Minibinder edits against a cysteine hydrolase family protein

The target is a cysteine hydrolase family protein from Hyphomicrobiales.

Target sequence: MPQNSVHLCVDMQRMFLEGTDWQLPSMPDTLPAIEALVDADPARTVFTRFIPPPAEATHGAWVDYYAAWPRMAREAIAPELLGLAPSLAHYTPPARVFDKPVFSPWWSGELHRLLQQAGIDTVIVSGGETDVCVLATIMGAIDLGYRVWLPTDAVCSSAESCHEAMLSVFESRFGVQVTTCTTDDILAKKLGA

Starting binder sequence: MSLKDVIFELRLLLTFAKAEGYGPDVDFDSMTDDELIEYFIENKDDFSDEDYDYFMEKYEEVQ

The two are predicted to dock like this:
Amino acid sequence: MPQNSVHLCVDMQRMFLEGTDWQLPSMPDTLPAIEALVDADPARTVFTRFIPPPAEATHGAWVDYYAAWPRMAREAIAPELLGLAPSLAHYTPPARVFDKPVFSPWWSGELHRLLQQAGIDTVIVSGGETDVCVLATIMGAIDLGYRVWLPTDAVCSSAESCHEAMLSVFESRFGVQVTTCTTDDILAKKLGA
Amino acid sequence: MSLKDVIFELRLLLTFAKAEGYGPDVDFDSMTDDELIEYFIENKDDFSDEDYDYFMEKYEEVQ
């Protein structure tokens, strides 16, 4: 793990692994890489969770979104499915959890405030989906001035073409702010490589 | 892992725990590293068993 860094592990939740309308077939393939990142230093991990808001707090186009995905609305989804993947859940504590009702964890400003208070200047981003919540996490981090490390073996999407397109964009357009790498590259750097 | 790394991670944990409404109601931001270590060692009951055991093990490893 780089100095003054946290691992933002994005939305690795049971609802994306277990037979729901939002299941991601590729998410299990990323678990070994993500588990290696977390296991190396669990205290440096913040798991984000997407938590659908109750209907009363659902606004604008989000109303249309949950009309298209009614079984995934807060009132319909089994609460235990909001939990982290079992192989990751046992790292909390010392890993921390940060909940968000939208794609970006930066939505309220609170995550940024906490990371700034802790002196963090670098984020390692893993999880899913590469072209949705991971995208939102990376772009917000860029705008807020963080250095981003993106282990490409630790991100996933249900849309393979979108996944590859987003990796290409990060590599070609944001190469100053985003370092694309592998999980092994990150683990080697912590050991002084 | 150095002692500085253990202290940094402890401060990170306390920052997030306080924001979540957990952990000690103490101004750990104003503490020196030595004061924070002393507080941590002397105040086991202010932490979850899991957090305390994790950081005590890391602290002992770097002594």
């Amino acid at each position: 793990m780089p100095q003054n860094s946290v691992h933002l592990c994005v939305d690795m939740q049971r609802m994306f692994l277990e037979g729901t309308d939002w299941q991601l077939p590729s998410m299990p393939d990323t678990l070994p890489a993500i588990e290696a990142l977390v296991d190396a230093d669990p205290a440096r991990t913040v798991f984000t969770r997407f938590i659908p808001p109750p209907a009363e707090a659902t606004h604008g186009a989000w109303v249309d979104y949950y009309a298209a995905w009614p079984r995934m609305a807060r009132e319909a989804i089994a609460p235990e499915l909001l939990g982290l993947a079992p192989s990751l859940a046992h790292y909390t504590p010392p890993a921390r959890v940060f909940d968000k009702p939208v794609f970006s964890p930066w939505w309220s400003g609170e995550l940024h405030r906490l990371l700034q208070q802790a002196g963090i200047d670098t984020v390692i981003v893993s999880g899913g989906e590469t072209d949705v919540c991971v995208l939102a996490t990376i772009m917000g981090a860029i705008d807020l001035g963080y250095r981003v490390w993106l282990p490409t073996d630790a991100v996933c999407s249900s849309a393979e073409s979108c996944h590859e397109a987003m990796l290409s964009v990060f590599e070609s357009r944001f190469g100053v702010q985003v370092t694309t790498c592998t999980t092994d590259d990150i683990l080697a750097k912590k050991l002084g490589a | 892992m150095s002692l500085k790394d253990v202290i940094f991670e402890l401060r990170l944990l306390l920052t997030f725990a306080k924001a979540e409404g957990y952990g000690p109601d103490v101004d750990f931001d104003s503490m020196t590293d030595d004061e924070l270590i002393e507080y941590f060692i002397e105040n086991k009951d202010d932490f979850s068993d899991e957090d305390y055991d994790y950081f005590m093990e890391k602290y002992e490893e770097v002594q």

Every structure and outcome here is a computational prediction, and none is an experimental measurement.

1. The first mutant applies p.Glu20Leu to the starting binder, which serves as the baseline. Glu20, in binder helix 1, forms a salt bridge with target Arg96. This mutant is predicted to be much the weaker binder and is dropped. It has no reliable bound structure. Leucine cannot pair with arginine's charge, but the result does not distinguish the loss of that pairing from a poor fit of leucine itself.

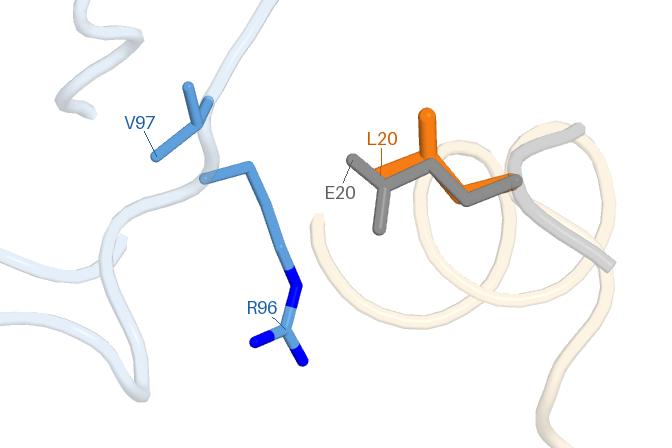
The binder's p.Glu20Leu is shown near target Arg96 and Val97, with the old side chain gray, the new one orange and target residues blue. Only one of the repeated predictions is pictured each time, with dashes for its possible hydrogen bonds; the description keeps to bonds found in a majority of the models.

2. The edit p.Leu13Ile changes a helix 1 residue that rests against target Arg96. Compared with the baseline, it is predicted to enhance affinity, and it is carried forward. Ile13 lies against target Ala43 instead. Binder Tyr54 gains a hydrogen bond to target Asp41, while binder Phe55 leaves Ala43. Isoleucine branches closer to the backbone than leucine, which may seat the binder better on this target loop.

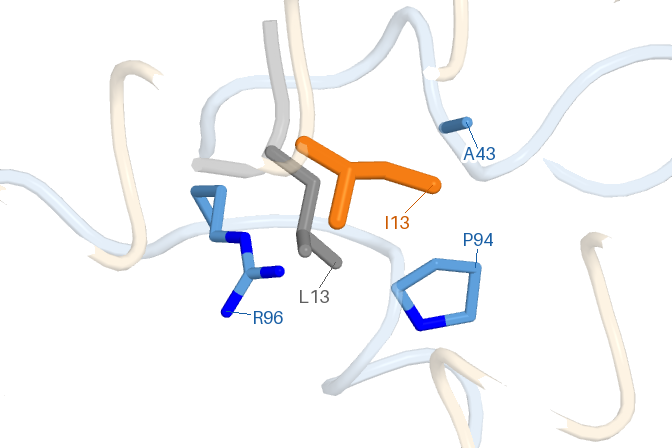
The binder's p.Leu13Ile is shown with target Ala43, Pro94 and Arg96.

3. This mutant combines p.Phe8Met and p.Leu12Val in helix 1. Phe8 packs against target Asn4, Arg44 and Ile120, and Leu12 against target Val6. Modelled binding drops, and neither edit is kept. Met8 retains the same partners, but Val12 only grazes Val6 and nearby residues. The salt bridge to target Arg44 passes from binder Glu9 to Asp5, and the Tyr54 hydrogen bond disappears. Valine may be too short to fill the site, although the loss of the aromatic ring could also be responsible.

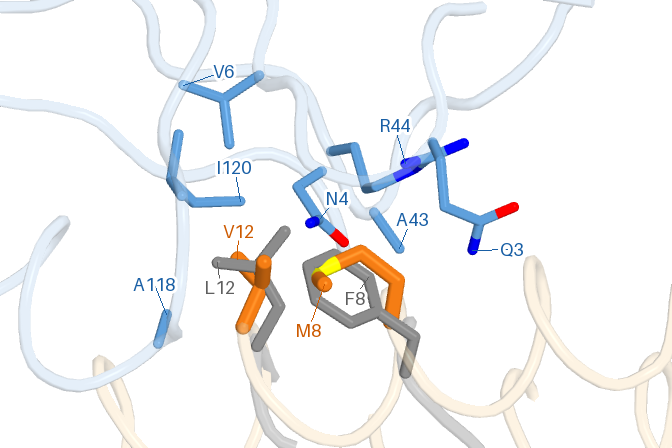
The binder's p.Phe8Met and p.Leu12Val are shown with target Asn4, Val6, Arg44 and Ile120.

4. The edit p.Ala19Glu replaces a small helix 1 side chain that touches target Leu114. So edited, the binder is expected to bind less strongly, and the baseline stands. Glu19 still reaches Leu114 but also presses against target Glu110. Two negative charges at close range are a likely reason for the loss.

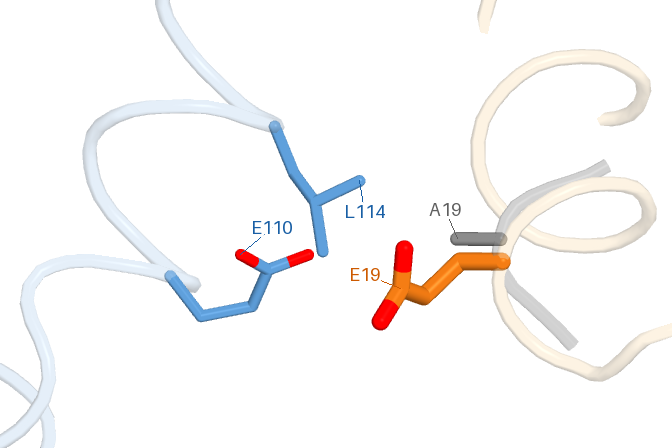
The binder's p.Ala19Glu is shown with target Glu110 and Leu114.

5. In binder helix 3, p.Glu50Val replaces a residue lying against target Pro93. Predicted binding drops, so Glu50 stays. Val50 keeps the proline contact, while binder Thr15 loses touch with target Gln117. These contacts do not clearly explain the result. Valine's lower preference for helices is one possible cause.

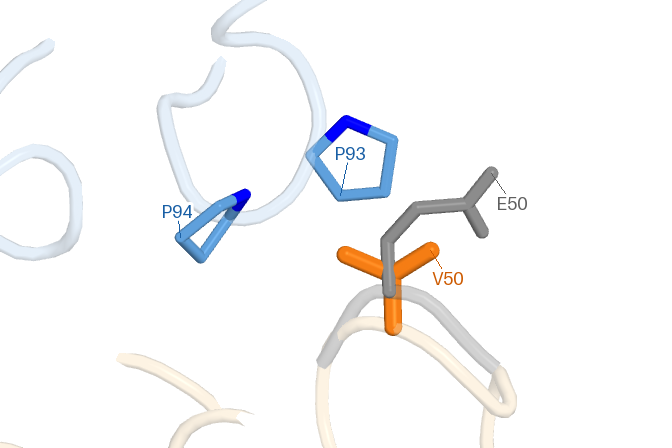
The binder's p.Glu50Val is shown with target Pro93 and Pro94.

6. The edit p.Thr15Ala shortens a helix 1 residue that meets Leu114, Gln117 and Ala118 on a target helix. For predicted binding it is severely detrimental, and it is discarded. No dependable pose emerges. A lone methyl group probably cannot cover the surface that threonine's branched side chain occupies.

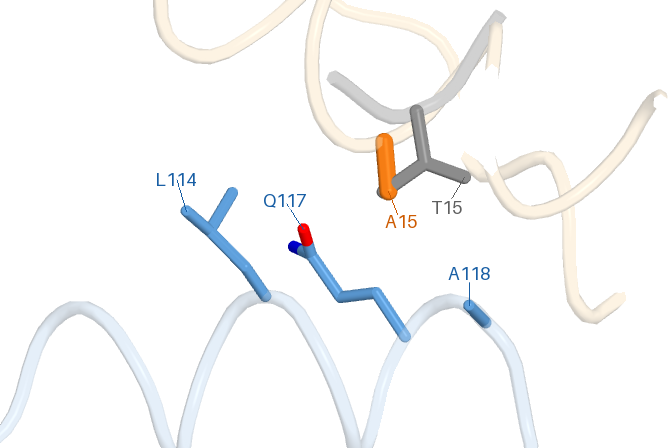
The binder's p.Thr15Ala is shown with target Leu114, Gln117 and Ala118.

7. The edit p.Asp29Glu lengthens a binder loop residue that only brushes target Gln117. The mutant is predicted to be neither clearly stronger nor weaker, and the baseline is unchanged. Glu29 makes no lasting contact with the target. Binder Phe55 returns to target Ala43, and binder Glu20 loses its salt bridge to target Arg96. Position 29 seems peripheral, and that bridge may be less essential than it looks.

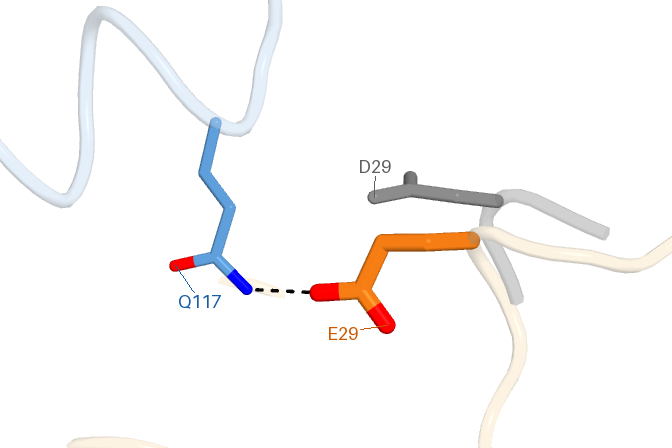
The binder's p.Asp29Glu is shown with target Gln117.

8. The edit p.Tyr54Lys removes a helix 3 aromatic that hydrogen-bonds to target Asp41 and packs against target Pro42, Ala43 and Pro94. It is predicted to reduce affinity sharply, and Tyr54 is retained. The mutant cannot be placed on the target with confidence. Lysine could in principle pair with Asp41, but its flexible chain is probably a poor substitute for a flat ring against proline and alanine.

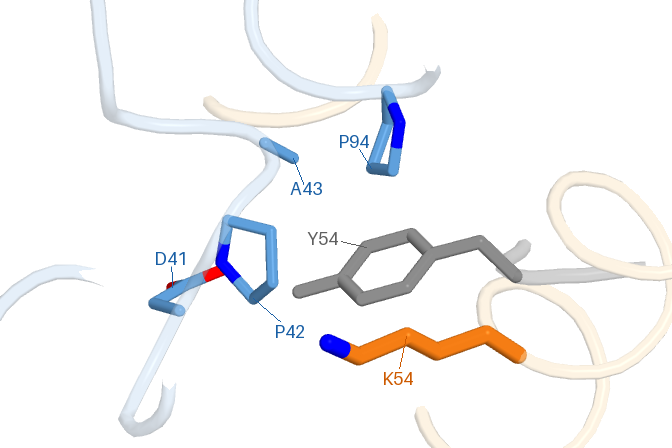
The binder's p.Tyr54Lys is shown with target Asp41, Pro42, Ala43 and Pro94.

9. The next edit is p.Glu9Asp in helix 1. Glu9 packs against target Ala43 and Arg44 and forms a salt bridge with the latter, but also lies near the like charge of target Asp41. Modelled binding holds steady, and the edit is not adopted. Asp9 keeps the bridge and the Ala43 contact but no longer packs against Arg44, while binder Met1 now touches Asp41. Shortening the acid leaves both the attraction and the repulsion in place, which may be why little changes.

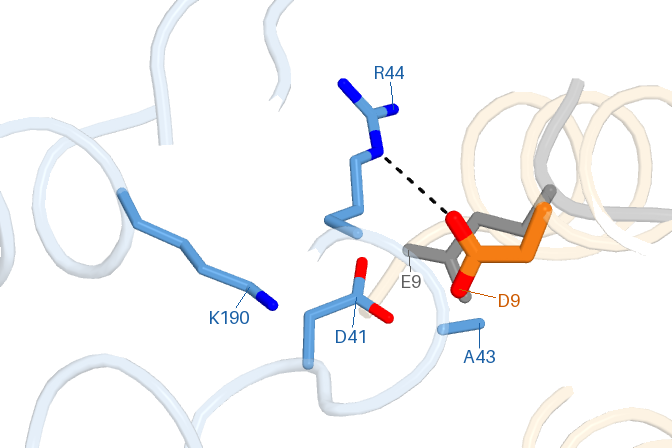
The binder's p.Glu9Asp is shown with target Asp41, Ala43 and Arg44.

10. This mutant pairs p.Glu9Asp with p.Asp29Ala, changing the acid beside target Asp41, Ala43 and Arg44 and the loop residue skimming target Gln117. It is expected to bind about as strongly as the baseline, which stays. Asp9 behaves as before, and Ala29 has no stable target partner. Binder Leu12 shifts from target Val6 to Ala118 and Ile120, and binder Thr15 leaves Gln117. Since p.Glu9Asp alone is neutral, the acid at position 29 appears dispensable.

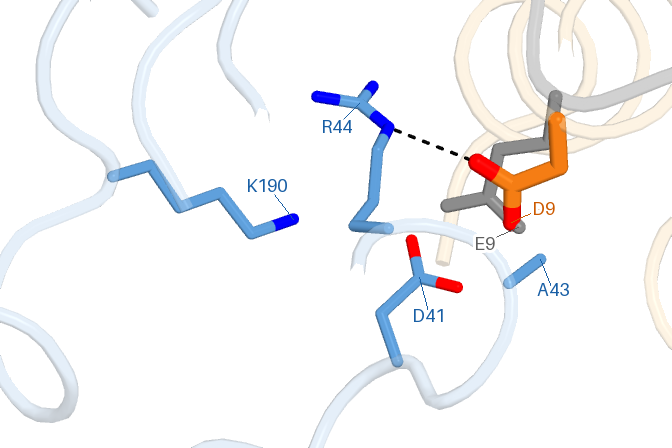
The p.Glu9Asp edit of this double mutant is shown with target Asp41, Ala43 and Arg44.

11. The edit p.Thr15Ile revisits the helix 1 position facing target Leu114, Gln117 and Ala118. Predicted binding rises, and this mutant becomes the baseline. Ile15 has the same partners, and binder Leu12 adds a contact with target Ile120. Isoleucine preserves threonine's branching while replacing its hydroxyl with more hydrocarbon. Together with the alanine result, this suggests that the site rewards nonpolar bulk.

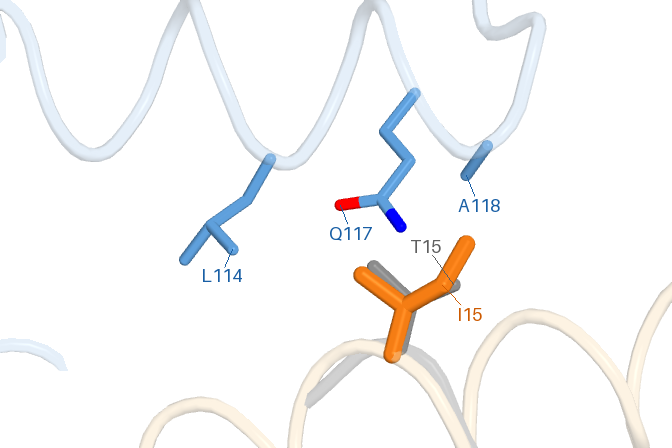
The binder's p.Thr15Ile is shown with target Leu114, Gln117 and Ala118.

12. The edit p.Phe16Thr replaces a helix 1 ring nestled among target Val46, Arg96, Leu114 and Leu115. It is highly detrimental to predicted binding and is set aside. No trustworthy complex is obtained. Threonine is much smaller and partly polar, so it probably leaves this largely hydrophobic pocket underfilled.

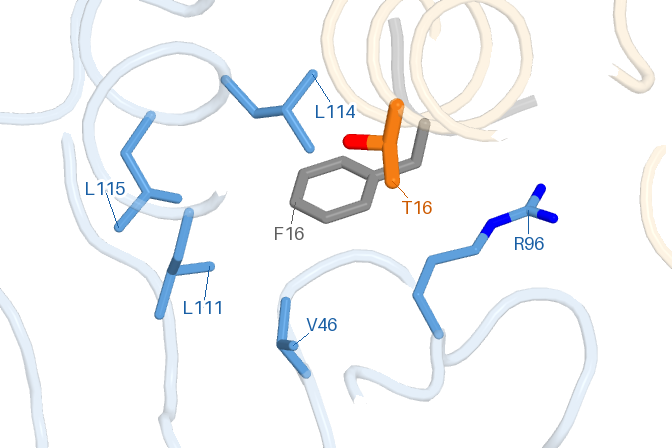
The binder's p.Phe16Thr, laid onto the baseline's pose, is shown with target Val46, Arg96, Leu111, Leu114 and Leu115.

13. This mutant carries p.Phe16Tyr, in that same pocket, and p.Ala19Leu, a helical turn away against target Leu114. It is predicted to be far weaker than the baseline, and both edits are dropped. Its position on the target is uncertain. Tyrosine may force a hydroxyl into nonpolar surroundings, or leucine may crowd Leu114. Neither edit is tested alone, so the cause remains open.

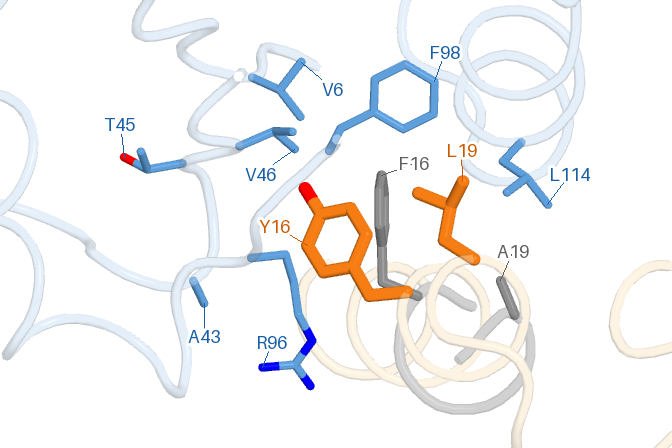
The binder's p.Phe16Tyr and p.Ala19Leu are shown with target Val46, Arg96, Phe98 and Leu114.

14. The edits p.Glu20Tyr and p.Asp29Glu replace the salt-bridge partner of target Arg96 and the loop residue at the edge of target Gln117. Together they are predicted to preserve affinity, and the baseline remains. Tyr20 lightly touches target Val97, Phe98 and Asp99, and Glu29 hydrogen-bonds to Gln117. Binder Ile13 gains packing and a backbone hydrogen bond with Arg96, and binder Phe16 reaches target Leu111, while binder Leu12 loses target Val6 and Ile120. These gains may offset the losses. The missing bridge alone therefore seems insufficient to explain the leucine result at position 20.

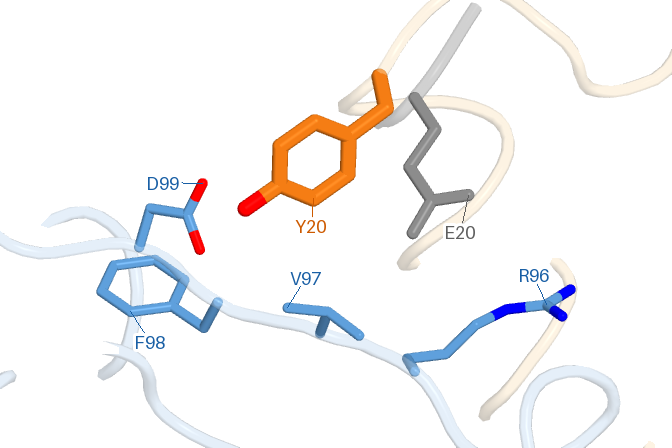
The binder's p.Glu20Tyr is shown with target Arg96, Val97, Phe98 and Asp99.

15. This mutant combines p.Glu9Asn and p.Ser48Pro. Glu9 sits on target Ala43 and Arg44, attracted by Arg44 and repelled by target Asp41, while Ser48, in a binder loop, makes only glancing contact with target Pro93. Modelled binding rises greatly, and both edits enter the baseline. Asn9 hydrogen-bonds to both Asp41 and Arg44 and stays against Ala43, and Pro48 settles against Pro93. Binder Phe16 gains target Leu111, while binder Leu12 loses target Ile120 and binder Tyr54 loses target Pro42. A neutral amide can donate and accept hydrogen bonds, which plausibly suits the opposite charges better than either acid does. Proline may add packing and stiffen the loop. The gain cannot be assigned to either edit alone.

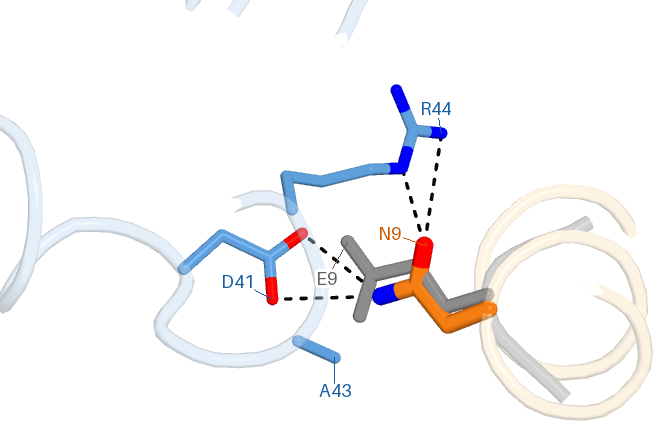
The binder's p.Glu9Asn is shown with target Asp41, Ala43 and Arg44.

16. The edits here are p.Phe8Ile and p.Phe40Ala. Phe8 lies against target Asn4, Arg44 and Ile120, whereas Phe40, in binder helix 2, has no persistent target contact. The mutant is expected to bind less strongly and is not kept. Ile8 holds Asn4 and Arg44 but trades Ile120 for target Gln3. Despite some new contacts, including a salt bridge from binder Asp5 to Arg44, binder Pro48 and Asp51 both leave target Pro93, and binder Asp29 loses a hydrogen bond to target Gln117. Isoleucine may cover the site less well, or removing Phe40 may loosen the binder's own fold.

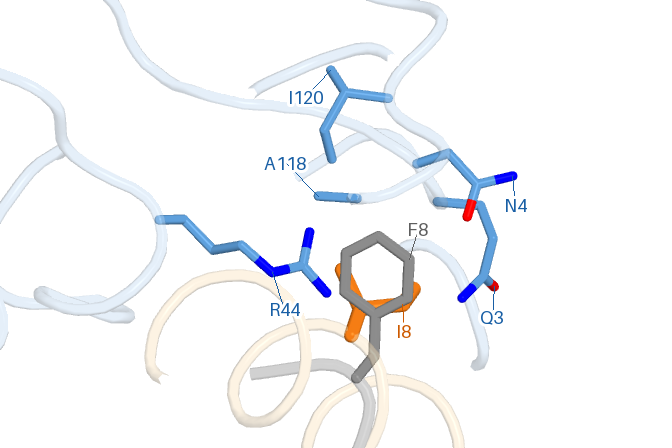
The binder's p.Phe8Ile is shown with target Gln3, Asn4, Arg44 and Ile120.

17. The edit p.Asp29Ala is made alone, in a baseline where this loop residue both touches and hydrogen-bonds to target Gln117. Predicted binding stays level, and Asp29 is retained. Ala29 keeps the packing without the hydrogen bond. That bond seems to be worth little, perhaps because water can satisfy the same polar groups.

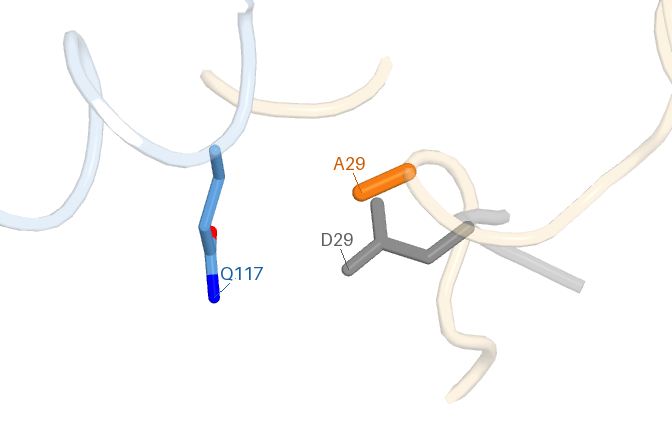
The binder's p.Asp29Ala is shown with target Gln117.

The best design overall is mutant 15, which carries p.Glu9Asn, p.Leu13Ile, p.Thr15Ile and p.Ser48Pro. It is predicted to bind far better than the starting binder, with a confidently modelled interface.

Final binder sequence: MSLKDVIFNLRLILIFAKAEGYGPDVDFDSMTDDELIEYFIENKDDFPDEDYDYFMEKYEEVQ

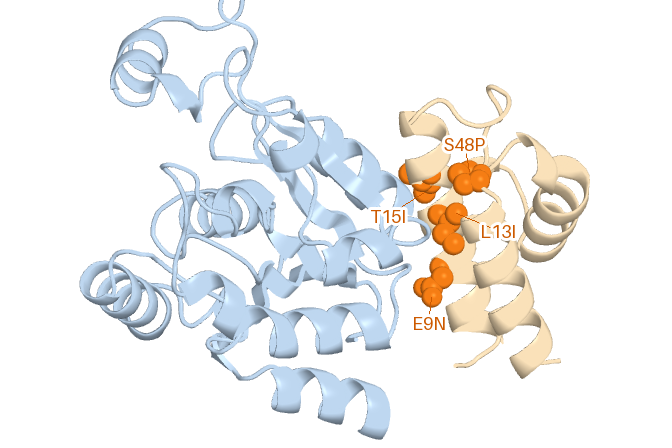
The whole final complex is shown with the target pale blue, the binder pale orange and the side chains that differ from the start as orange spheres.

The predictions favor a largely hydrophobic face on binder helix 1. They favor phenylalanine at position 16, in the pocket of target Val46, Arg96, Leu111, Leu114 and Leu115, and isoleucine at 15, against target Leu114, Gln117 and Ala118. Isoleucine is also preferred to leucine at 13, beside target Ala43 and Pro94. Binder Phe8 and Leu12 are worth keeping near target Asn4, Val6, Arg44 and Ile120, although their replacements appear only in double mutants.

Around the target's loops, the predictions favor binder Tyr54, with its ring against target Ala43 and Pro94 and a hydrogen bond to target Asp41. They also favor the combination of neutral Asn9, between target Asp41 and Arg44, with Pro48 against target Pro93. Binder Glu20 and Asp51 pair with target Arg96, though the Glu20 bridge can be lost without a predicted penalty in some mutants. Binder position 29 tolerates aspartate, glutamate and alanine.

The predictions argue against small side chains at binder positions 15 and 16, lysine at 54, leucine at 20, valine at 50 and an acid at 19, next to target Glu110. They also disfavor Tyr16 combined with Leu19, so a small residue at 19 remains the best-supported choice.